Designing a minibinder for a deazaflavin-dependent oxidoreductase

A site that mixes oily side chains with exposed backbone and charged groups poses a chemical problem: a binder must cover the nonpolar surface while replacing the hydrogen bonds that polar atoms made with water. The target here, a nitroreductase family deazaflavin-dependent oxidoreductase from Pseudonocardiaceae, offered such a site.

Target sequence: MADRYSDPDMGSWNAKITAEFRAGHGKVGGVFADVPLLLLTTVGARSGREFTTPLGYLPDGDRRIIFATNGGQARNPAWYHNLLAQPQVRIEVGTGTQIEEYVCTATVLTGAERDAFWNEQESRAPVFAEYKSKTDRLIPVIALA

Starting binder, 63 residues: DPRNDPNAMDPNQMLRRYLELEERKEAAEAGRGEPLTDKEFRLFMRLAAQLAYPNYSPPKQYR

Predicted starting complex, target first:
């Protein structure tokens, strides 16, 4: 009902997914049914306010790897700029029965390590090749630990 | 044709096209209207993949 009465945009879509994530203890249906999701809360680099964004991630032991794909757009997403300005970020991760919150330090990966995680994620989710093809920027890869 | 190439769409265009195709697919499954064509179904699946991992922030309001 709610999603049929407005002109859909990615902002309202992100807000819907965030609400569903919290209500479902980390489980979100539809296109996200098999996607590892977290909520990333960053401090706005210009405003100082907090912003929460649902992100797909790649688990890596104690770390969670996120990708600044921004749908393949030419500009990096705002949350990437925010975490550069304040690398201590908050995440929400679901167990299916509850939400756990963590404070993490965000580290931008470089060189061979960055490429290895990009290649791993592209092999698991071929859509990453499409995001890469849309832009000339080197899409940042970030470890949350 | 740009309407059939997600790489020619911005994220909002992808979302709108996905929701249009989803609505038609659900309606046809309920006995209302025609099923998606093969081309339309492949587009629907590709748009679904695009929407699963965009990690997108709308500009301006998230800084």
């Amino acid at each position: 009902m709610a999603d049929r009465y407005s002109d859909p945009d990615m902002g309202s879509w992100n807000a819907k997914i965030t609400a569903e994530f919290r209500a479902g203890h980390g489980k979100v249906g539809g296109v996200f049914a098999d996607v590892p999701l977290l909520l990333l809360t960053t401090v706005g680099a210009r405003s100082g306010r907090e912003f929460t964004t649902p992100l797909g991630y790649l688990p890596d032991g104690d770390r969670r790897i996120i990708f600044a794909t921004n749908g393949g757009q030419a500009r990096n997403p705002a949350w990437y700029h925010n975490l550069l300005a304040q690398p201590q970020v908050r995440i929400e991760v679901g167990t299916g029965t509850q939400i756990e919150e963590y404070v993490c330090t965000a580290t931008v990966l470089t060189g061979a390590e960055r490429d290895a995680f990009w290649n791993e994620q592209e092999s698991r989710a071929p859509v990453f090749a499409e995001y890469k093809s849309k832009t000339d920027r080197l899409i940042p890869v970030i470890a949350l630990a | 044709d740009p309407r059939n190439d997600p790489n020619a769409m911005d994220p909002n265009q992808m979302l709108r096209r996905y929701l249009e195709l989803e609505e038609r697919k659900e309606a046809a499954e309920a006995g209302r209207g025609e099923p998606l064509t093969d081309k339309e179904f492949r587009l629907f699946m590709r748009l679904a993949a695009q929407l699963a991992y965009p990690n997108y922030s709308p500009p301006k309001q998230y800084r």

All complexes were modeled, so structures and binding outcomes alike are predictions, not measurements. Each variant was made from the best design so far, called the parent, and compared with it. Changes always refer to binder residues.

The first variant combined Q50Y, Y56N and R63T. Q50, in the second helix, had hydrogen-bonded to target E130 and K134. In the tail, Y56 had rested on target M10 and N70, and R63 on target A78, H81 and the like-charged R46. The result was predicted to be a poorer binder than the parent. Y50 missed K134, N56 left N70, and T63 only grazed the target. These losses may have outweighed any relief from charge repulsion.

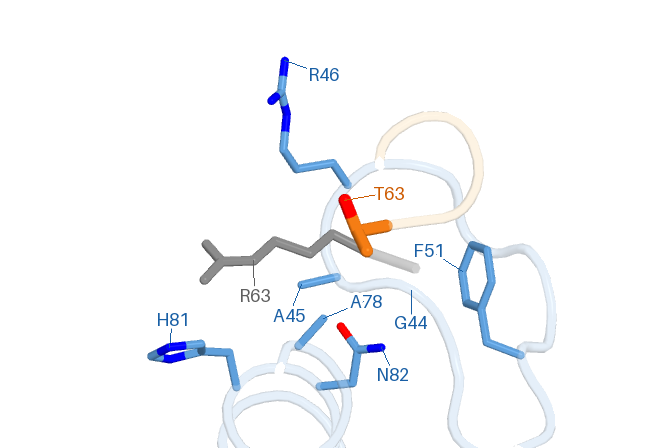
R63T near target R46, A78 and H81, with the old side chain gray, the new one orange and target residues blue. Here and below, any dashes link polar atoms that lie close in one sampled model; some don't hold up in repeat predictions, and the text doesn't count them.

N12Y, Q50V, Y56H and R63F revisited those positions and added N12, in the first helix, which had touched target D9 and bonded to the M10 backbone. With these introduced, predicted affinity fell sharply. No reliable binding pose emerged, so contacts could not explain the loss.

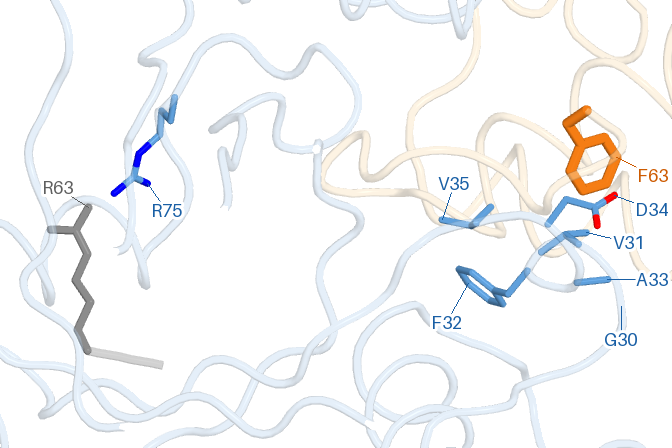
R63F, overlaid on the parent's pose, with target V31, F32 and R75.

N55S, S57F and Q61F altered the tail. N55 had hydrogen-bonded to the backbone of target G56 and F67, S57 had lain against target P77 and A78, and Q61 had brushed target F51. Modeled binding deteriorated greatly, and the binder's placement was uncertain. Shortening N55 or crowding position 57 could have disturbed a close fit.

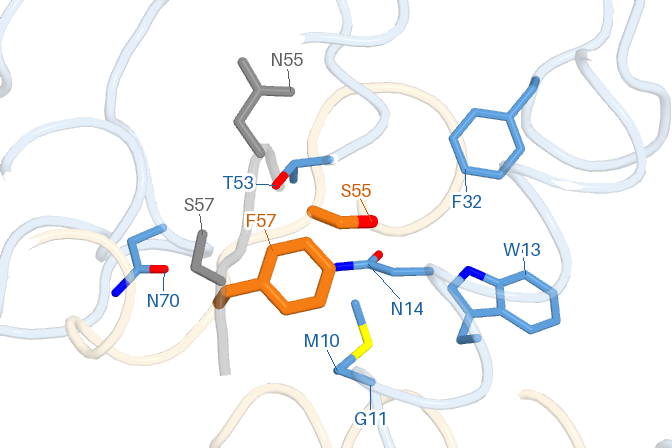
N55S and S57F, overlaid on the parent's pose, with target W13, N14 and N70.

Next came Q50H, L51M and R63Q. L51 had touched target M10, while Q50 had faced target E130 and R63 target R46. Calculations indicated that the set favored complex formation, and it became the parent. H50 kept a bond to E130, M51 also reached target W13, and Q63 made a backbone-to-backbone bond with target S47. Wider nonpolar contact and less repulsion were both plausible contributors.

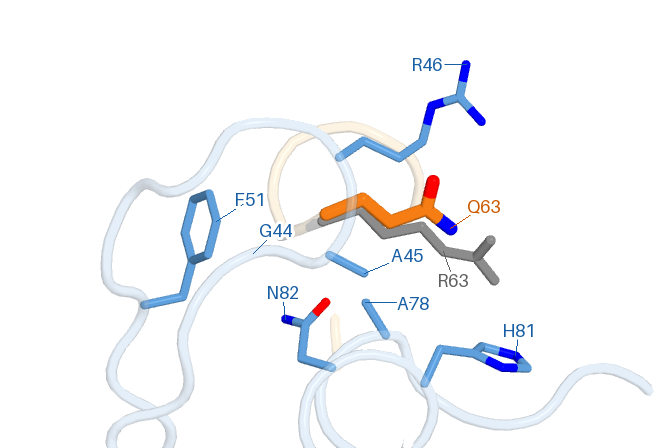
R63Q beside target R46, A78 and H81.

In Y18F, A48M, A49N and H50W, the first two positions had bordered target V31, the others had touched target V127, and H50 had bonded to target E130. The predicted effect on binding was a large decrease. F18 and M48 both met V31, but N49 scarcely reached V127 and W50 lost the E130 bond, suggesting a poorer match along this part of the helix.

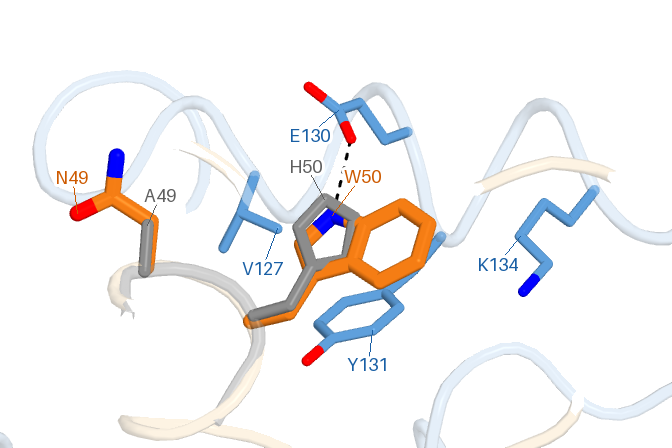
H50W and A49N with target V127, E130 and Y131.

Y53A removed a ring near the end of the second helix that had nestled among target V35, G56, A125, F128 and Y131. It was predicted to leave a weaker binder. Of those partners alanine retained only Y131, probably leaving a largely nonpolar hollow underfilled.

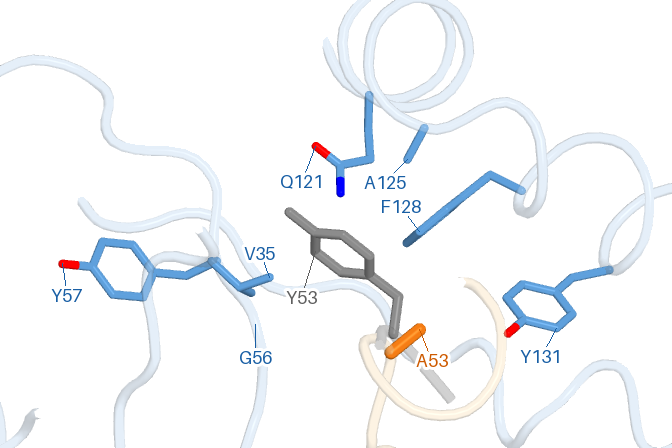
Y53A among target V35, F128 and Y131.

A49I, A52K, Y53R and N55D replaced the alanines against target V127 and V31, that same ring, and the asparagine that bonded to target backbone. Computed affinity dropped steeply, with no dependable pose. Burying charges is costly, and aspartate cannot donate hydrogen bonds as asparagine does, so several changes could have been responsible.

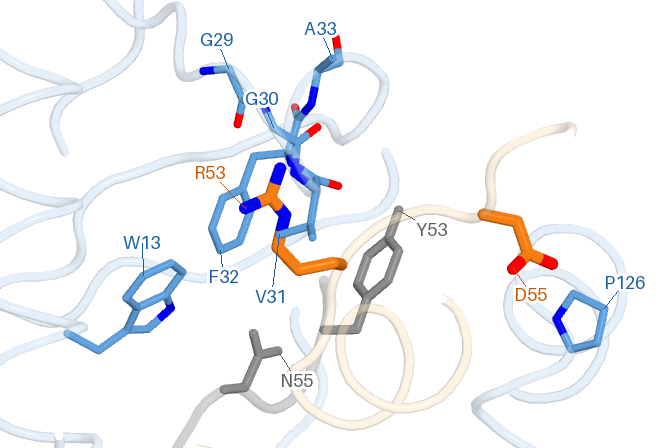
Y53R and N55D, overlaid on the parent's pose, with target W13, V31 and F32.

P11W enlarged a residue early in the first helix that had touched target M10 and Q73. Binding was predicted to worsen greatly. Tryptophan met target M10 and W13, but binder L15 and M51 lost M10, and binder R16 lost its bond to the target P8 backbone. The bulky ring apparently gained its place at its neighbors' expense.

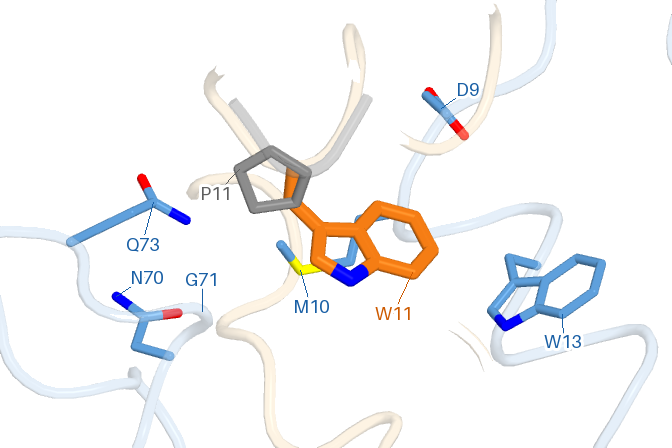
P11W with target M10, W13 and Q73.

R46T, A52R, Y62V and Q63W followed. Binder R46 had formed a salt bridge with target E130, A52 had touched target V31, and Y62 and Q63 had met target F51 and A78, respectively. Calculations indicated that the set strongly disfavored complex formation. The pose was unresolved, although losing the salt bridge was one possible cost.

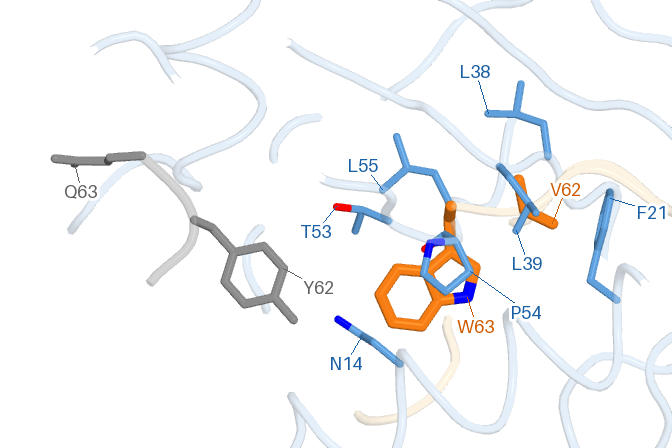
Q63W and Y62V, overlaid on the parent's pose, with target T53, P54 and L55.

Q61D put an acid where glutamine had only skimmed target F51. The predicted effect was an increase in binding, and the change was carried forward. D61 settled against F51, while binder Y62 left F51 to bond with target N70 and lie against target R75. The benefit may have come from this rearrangement of the tail more than from the charge itself.

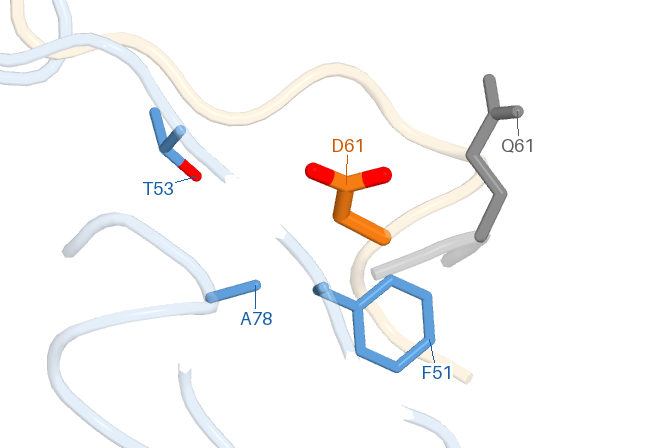
Q61D with target F51, T53 and A78.

Y53A was then made in the new parent, where the ring had contacted target V35, A125, F128 and Y131. The predicted result was again a poorer binder. Alanine made only glancing contacts, consistent with vacant space that nothing else filled.

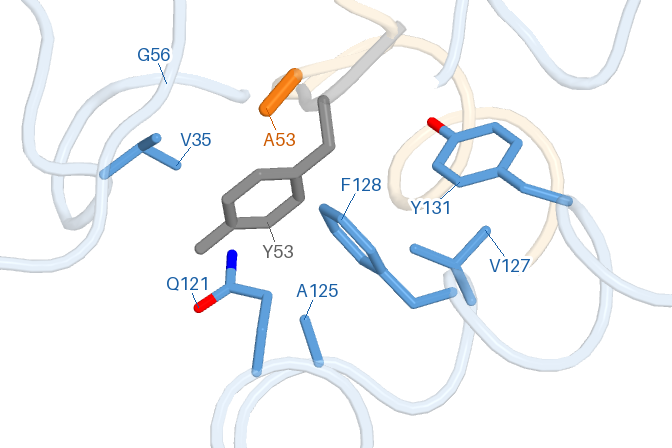
Y53A with target V35, A125 and F128.

M9L, D10V, N12F and R46N came together. Just before the first helix, the M9 backbone had bonded to target K134 and D10 had grazed target Q73. N12 had bonded to the target M10 backbone, and binder R46 had paired with target E130. With these introduced, predicted affinity fell sharply. The complex was too uncertain to reveal new contacts, but the replacements at 12 and 46 removed a hydrogen-bonding group and a charge that may have helped position the binder.

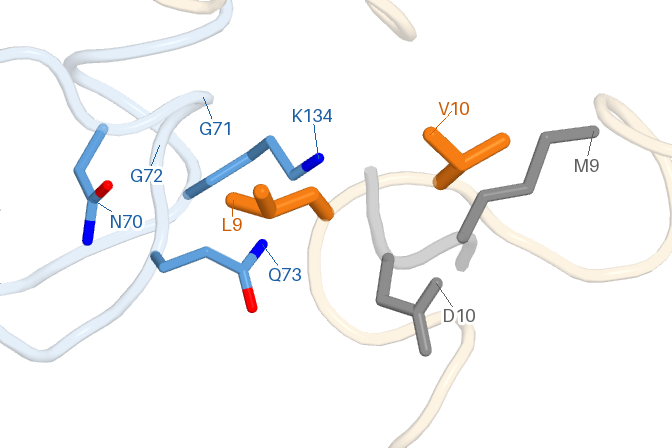
M9L and D10V, overlaid on the parent's pose, with target N70, Q73 and K134.

M51L, A52F, Y53A and P54M rewrote the end of the second helix. M51 and P54 had touched target M10, A52 had touched target V31, and Y53 had occupied its hollow. Modeled binding improved, and the variant became the parent. L51 met target M10, W13 and F32, and F52 met target F32, V35, P36 and G56. A53 sat against target F128 and Y131, while M54 preserved backbone bonds to target T69, N70 and G71. F52 may have taken over some of the tyrosine's role, although it was never tested alone. A change that was unfavorable by itself could thus belong to a favorable combination.

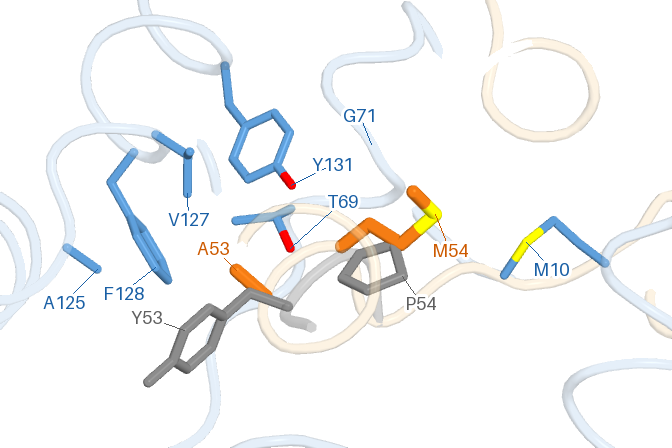
Y53A and P54M with target M10, T69, F128 and Y131.

H50V replaced a ring that had lain against target V127 and hydrogen-bonded to target E130 and Y131. Calculations indicated that it strongly disfavored complex formation. Valine still touched V127 and Y131 and kept the backbone bond to Y131, but its hydrocarbon side chain could make neither of the ring's bonds. Binder L51 also lost target W13, and F52 lost target P36. Nonpolar contact alone seemed insufficient beside the target's glutamate.

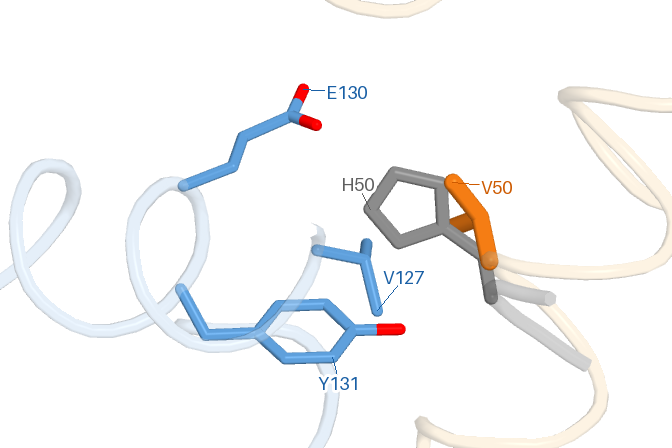
H50V with target V127, E130 and Y131.

N7R, M54E, P59A and Y62F spanned the binder. N7 had touched target E130, M54 had rested on target M10, P59 had skimmed target R75, and Y62 had hydrogen-bonded to target N70, R75 and nearby backbone. The predicted effect on binding was a large decrease, and no trustworthy pose was available to explain it. Placing a charge against methionine and removing the tyrosine hydroxyl were both possible costs.

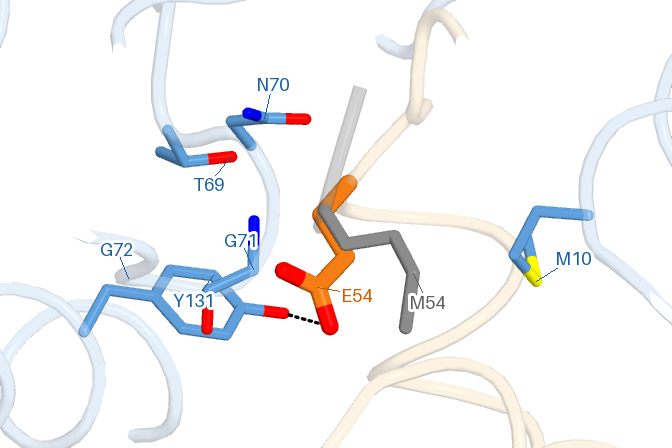
M54E with target M10, T69, N70 and Y131.

In M9L, H50W, A53R and M54T, the old residues had bonded to target K134, bonded to target E130 and Y131, sat against target F128, and touched target M10, respectively. The set was predicted to leave a much poorer binder. W50 and R53 spread over more of the target, but W50 made no side-chain hydrogen bonds, and R53 brought a charge among target V35, A125 and F128. T54 left M10, and L9 scarcely reached K134. The broader contact apparently could not pay for the mismatched chemistry.

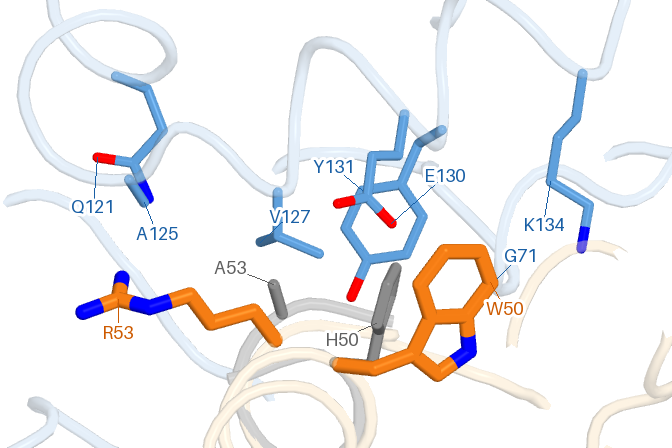
H50W and A53R with target A125, V127, E130 and Y131.

P11K, L19V, L51N and S57L followed. P11 had touched target Q73 and L19 target P8, while L51 had lain among target M10, W13 and F32, and S57 had bonded to the target A78 backbone. With these introduced, computed affinity dropped steeply. The binder could not be placed reliably, so the cause remained open. A polar amide would be expected to suit the oily surroundings of position 51 poorly, and leucine lacks the hydroxyl of serine.

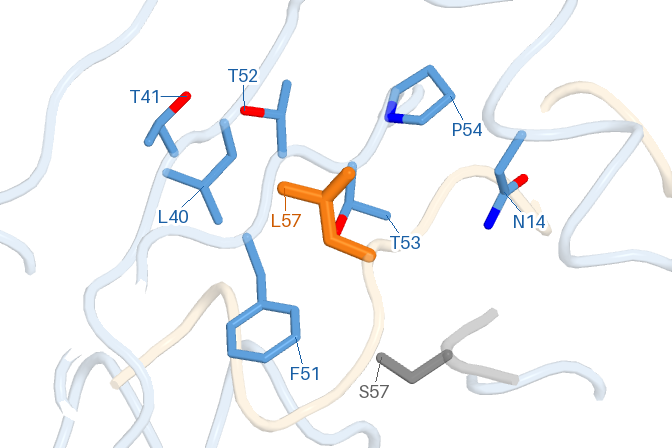
S57L, overlaid on the parent's pose, with target N14, F51 and T53.

A53S added a hydroxyl to the small residue against target F128 and Y131. Predicted binding remained about the same, and the parent was kept. Serine retained both contacts and the backbone bond to target T69, while binder M54 gained contact with Y131. The hydroxyl seemed small enough to be tolerated but found no bonding partner on the target.

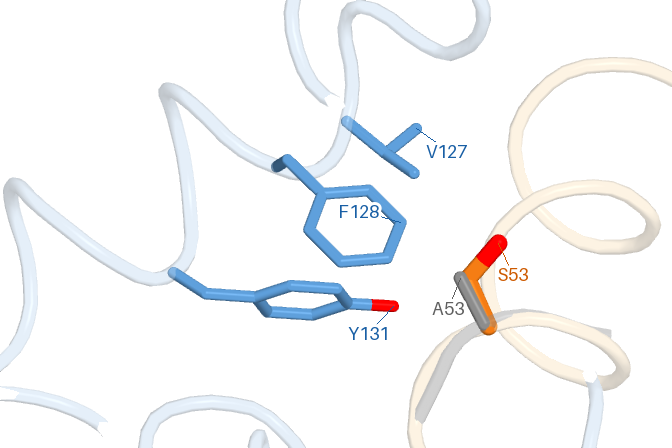
A53S with target V127, F128 and Y131.

The best design overall was the variant made by M51L, A52F, Y53A and P54M. It differed from the start by Q50H, A52F, Y53A, P54M, Q61D and R63Q, position 51 having returned to leucine. It was predicted to bind far better than the starting binder, and its interface was modeled with confidence.

Final binder: DPRNDPNAMDPNQMLRRYLELEERKEAAEAGRGEPLTDKEFRLFMRLAAHLFAMNYSPPKDYQ

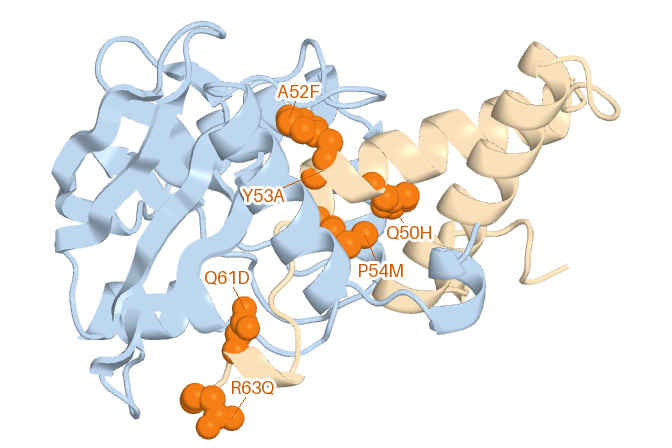
The final complex, with the target pale blue, the binder pale orange and the side chains that differ from the start as orange spheres.

The predictions favored an interface centered on the end of the binder's second helix and the tail after it. Position 50 suited a side chain such as histidine that could hydrogen-bond to target E130, with binder R46 supplying a salt bridge nearby. Nonpolar residues at 51 and 54 covered target M10. The surface around target V35 called for an aromatic ring, either tyrosine at 53 or, in the rewritten helix end, phenylalanine at 52 beside a small residue at 53. In the tail, the favored design kept N55, S57 and Y62 for their hydrogen bonds, with aspartate at 61 and a neutral residue at 63. In the first helix, it kept P11, along with N12, L15 and R16 against target P8, D9 and M10.

The predictions argued most directly against tryptophan at 11, valine at 50, and removing the ring at 53 with nothing to replace it. Less certainly, because the changes came in groups, they also disfavored tryptophan at 50, charges at 52 through 54, and trading the small hydrogen-bonding side chains at 12 and 57 for bulky ones.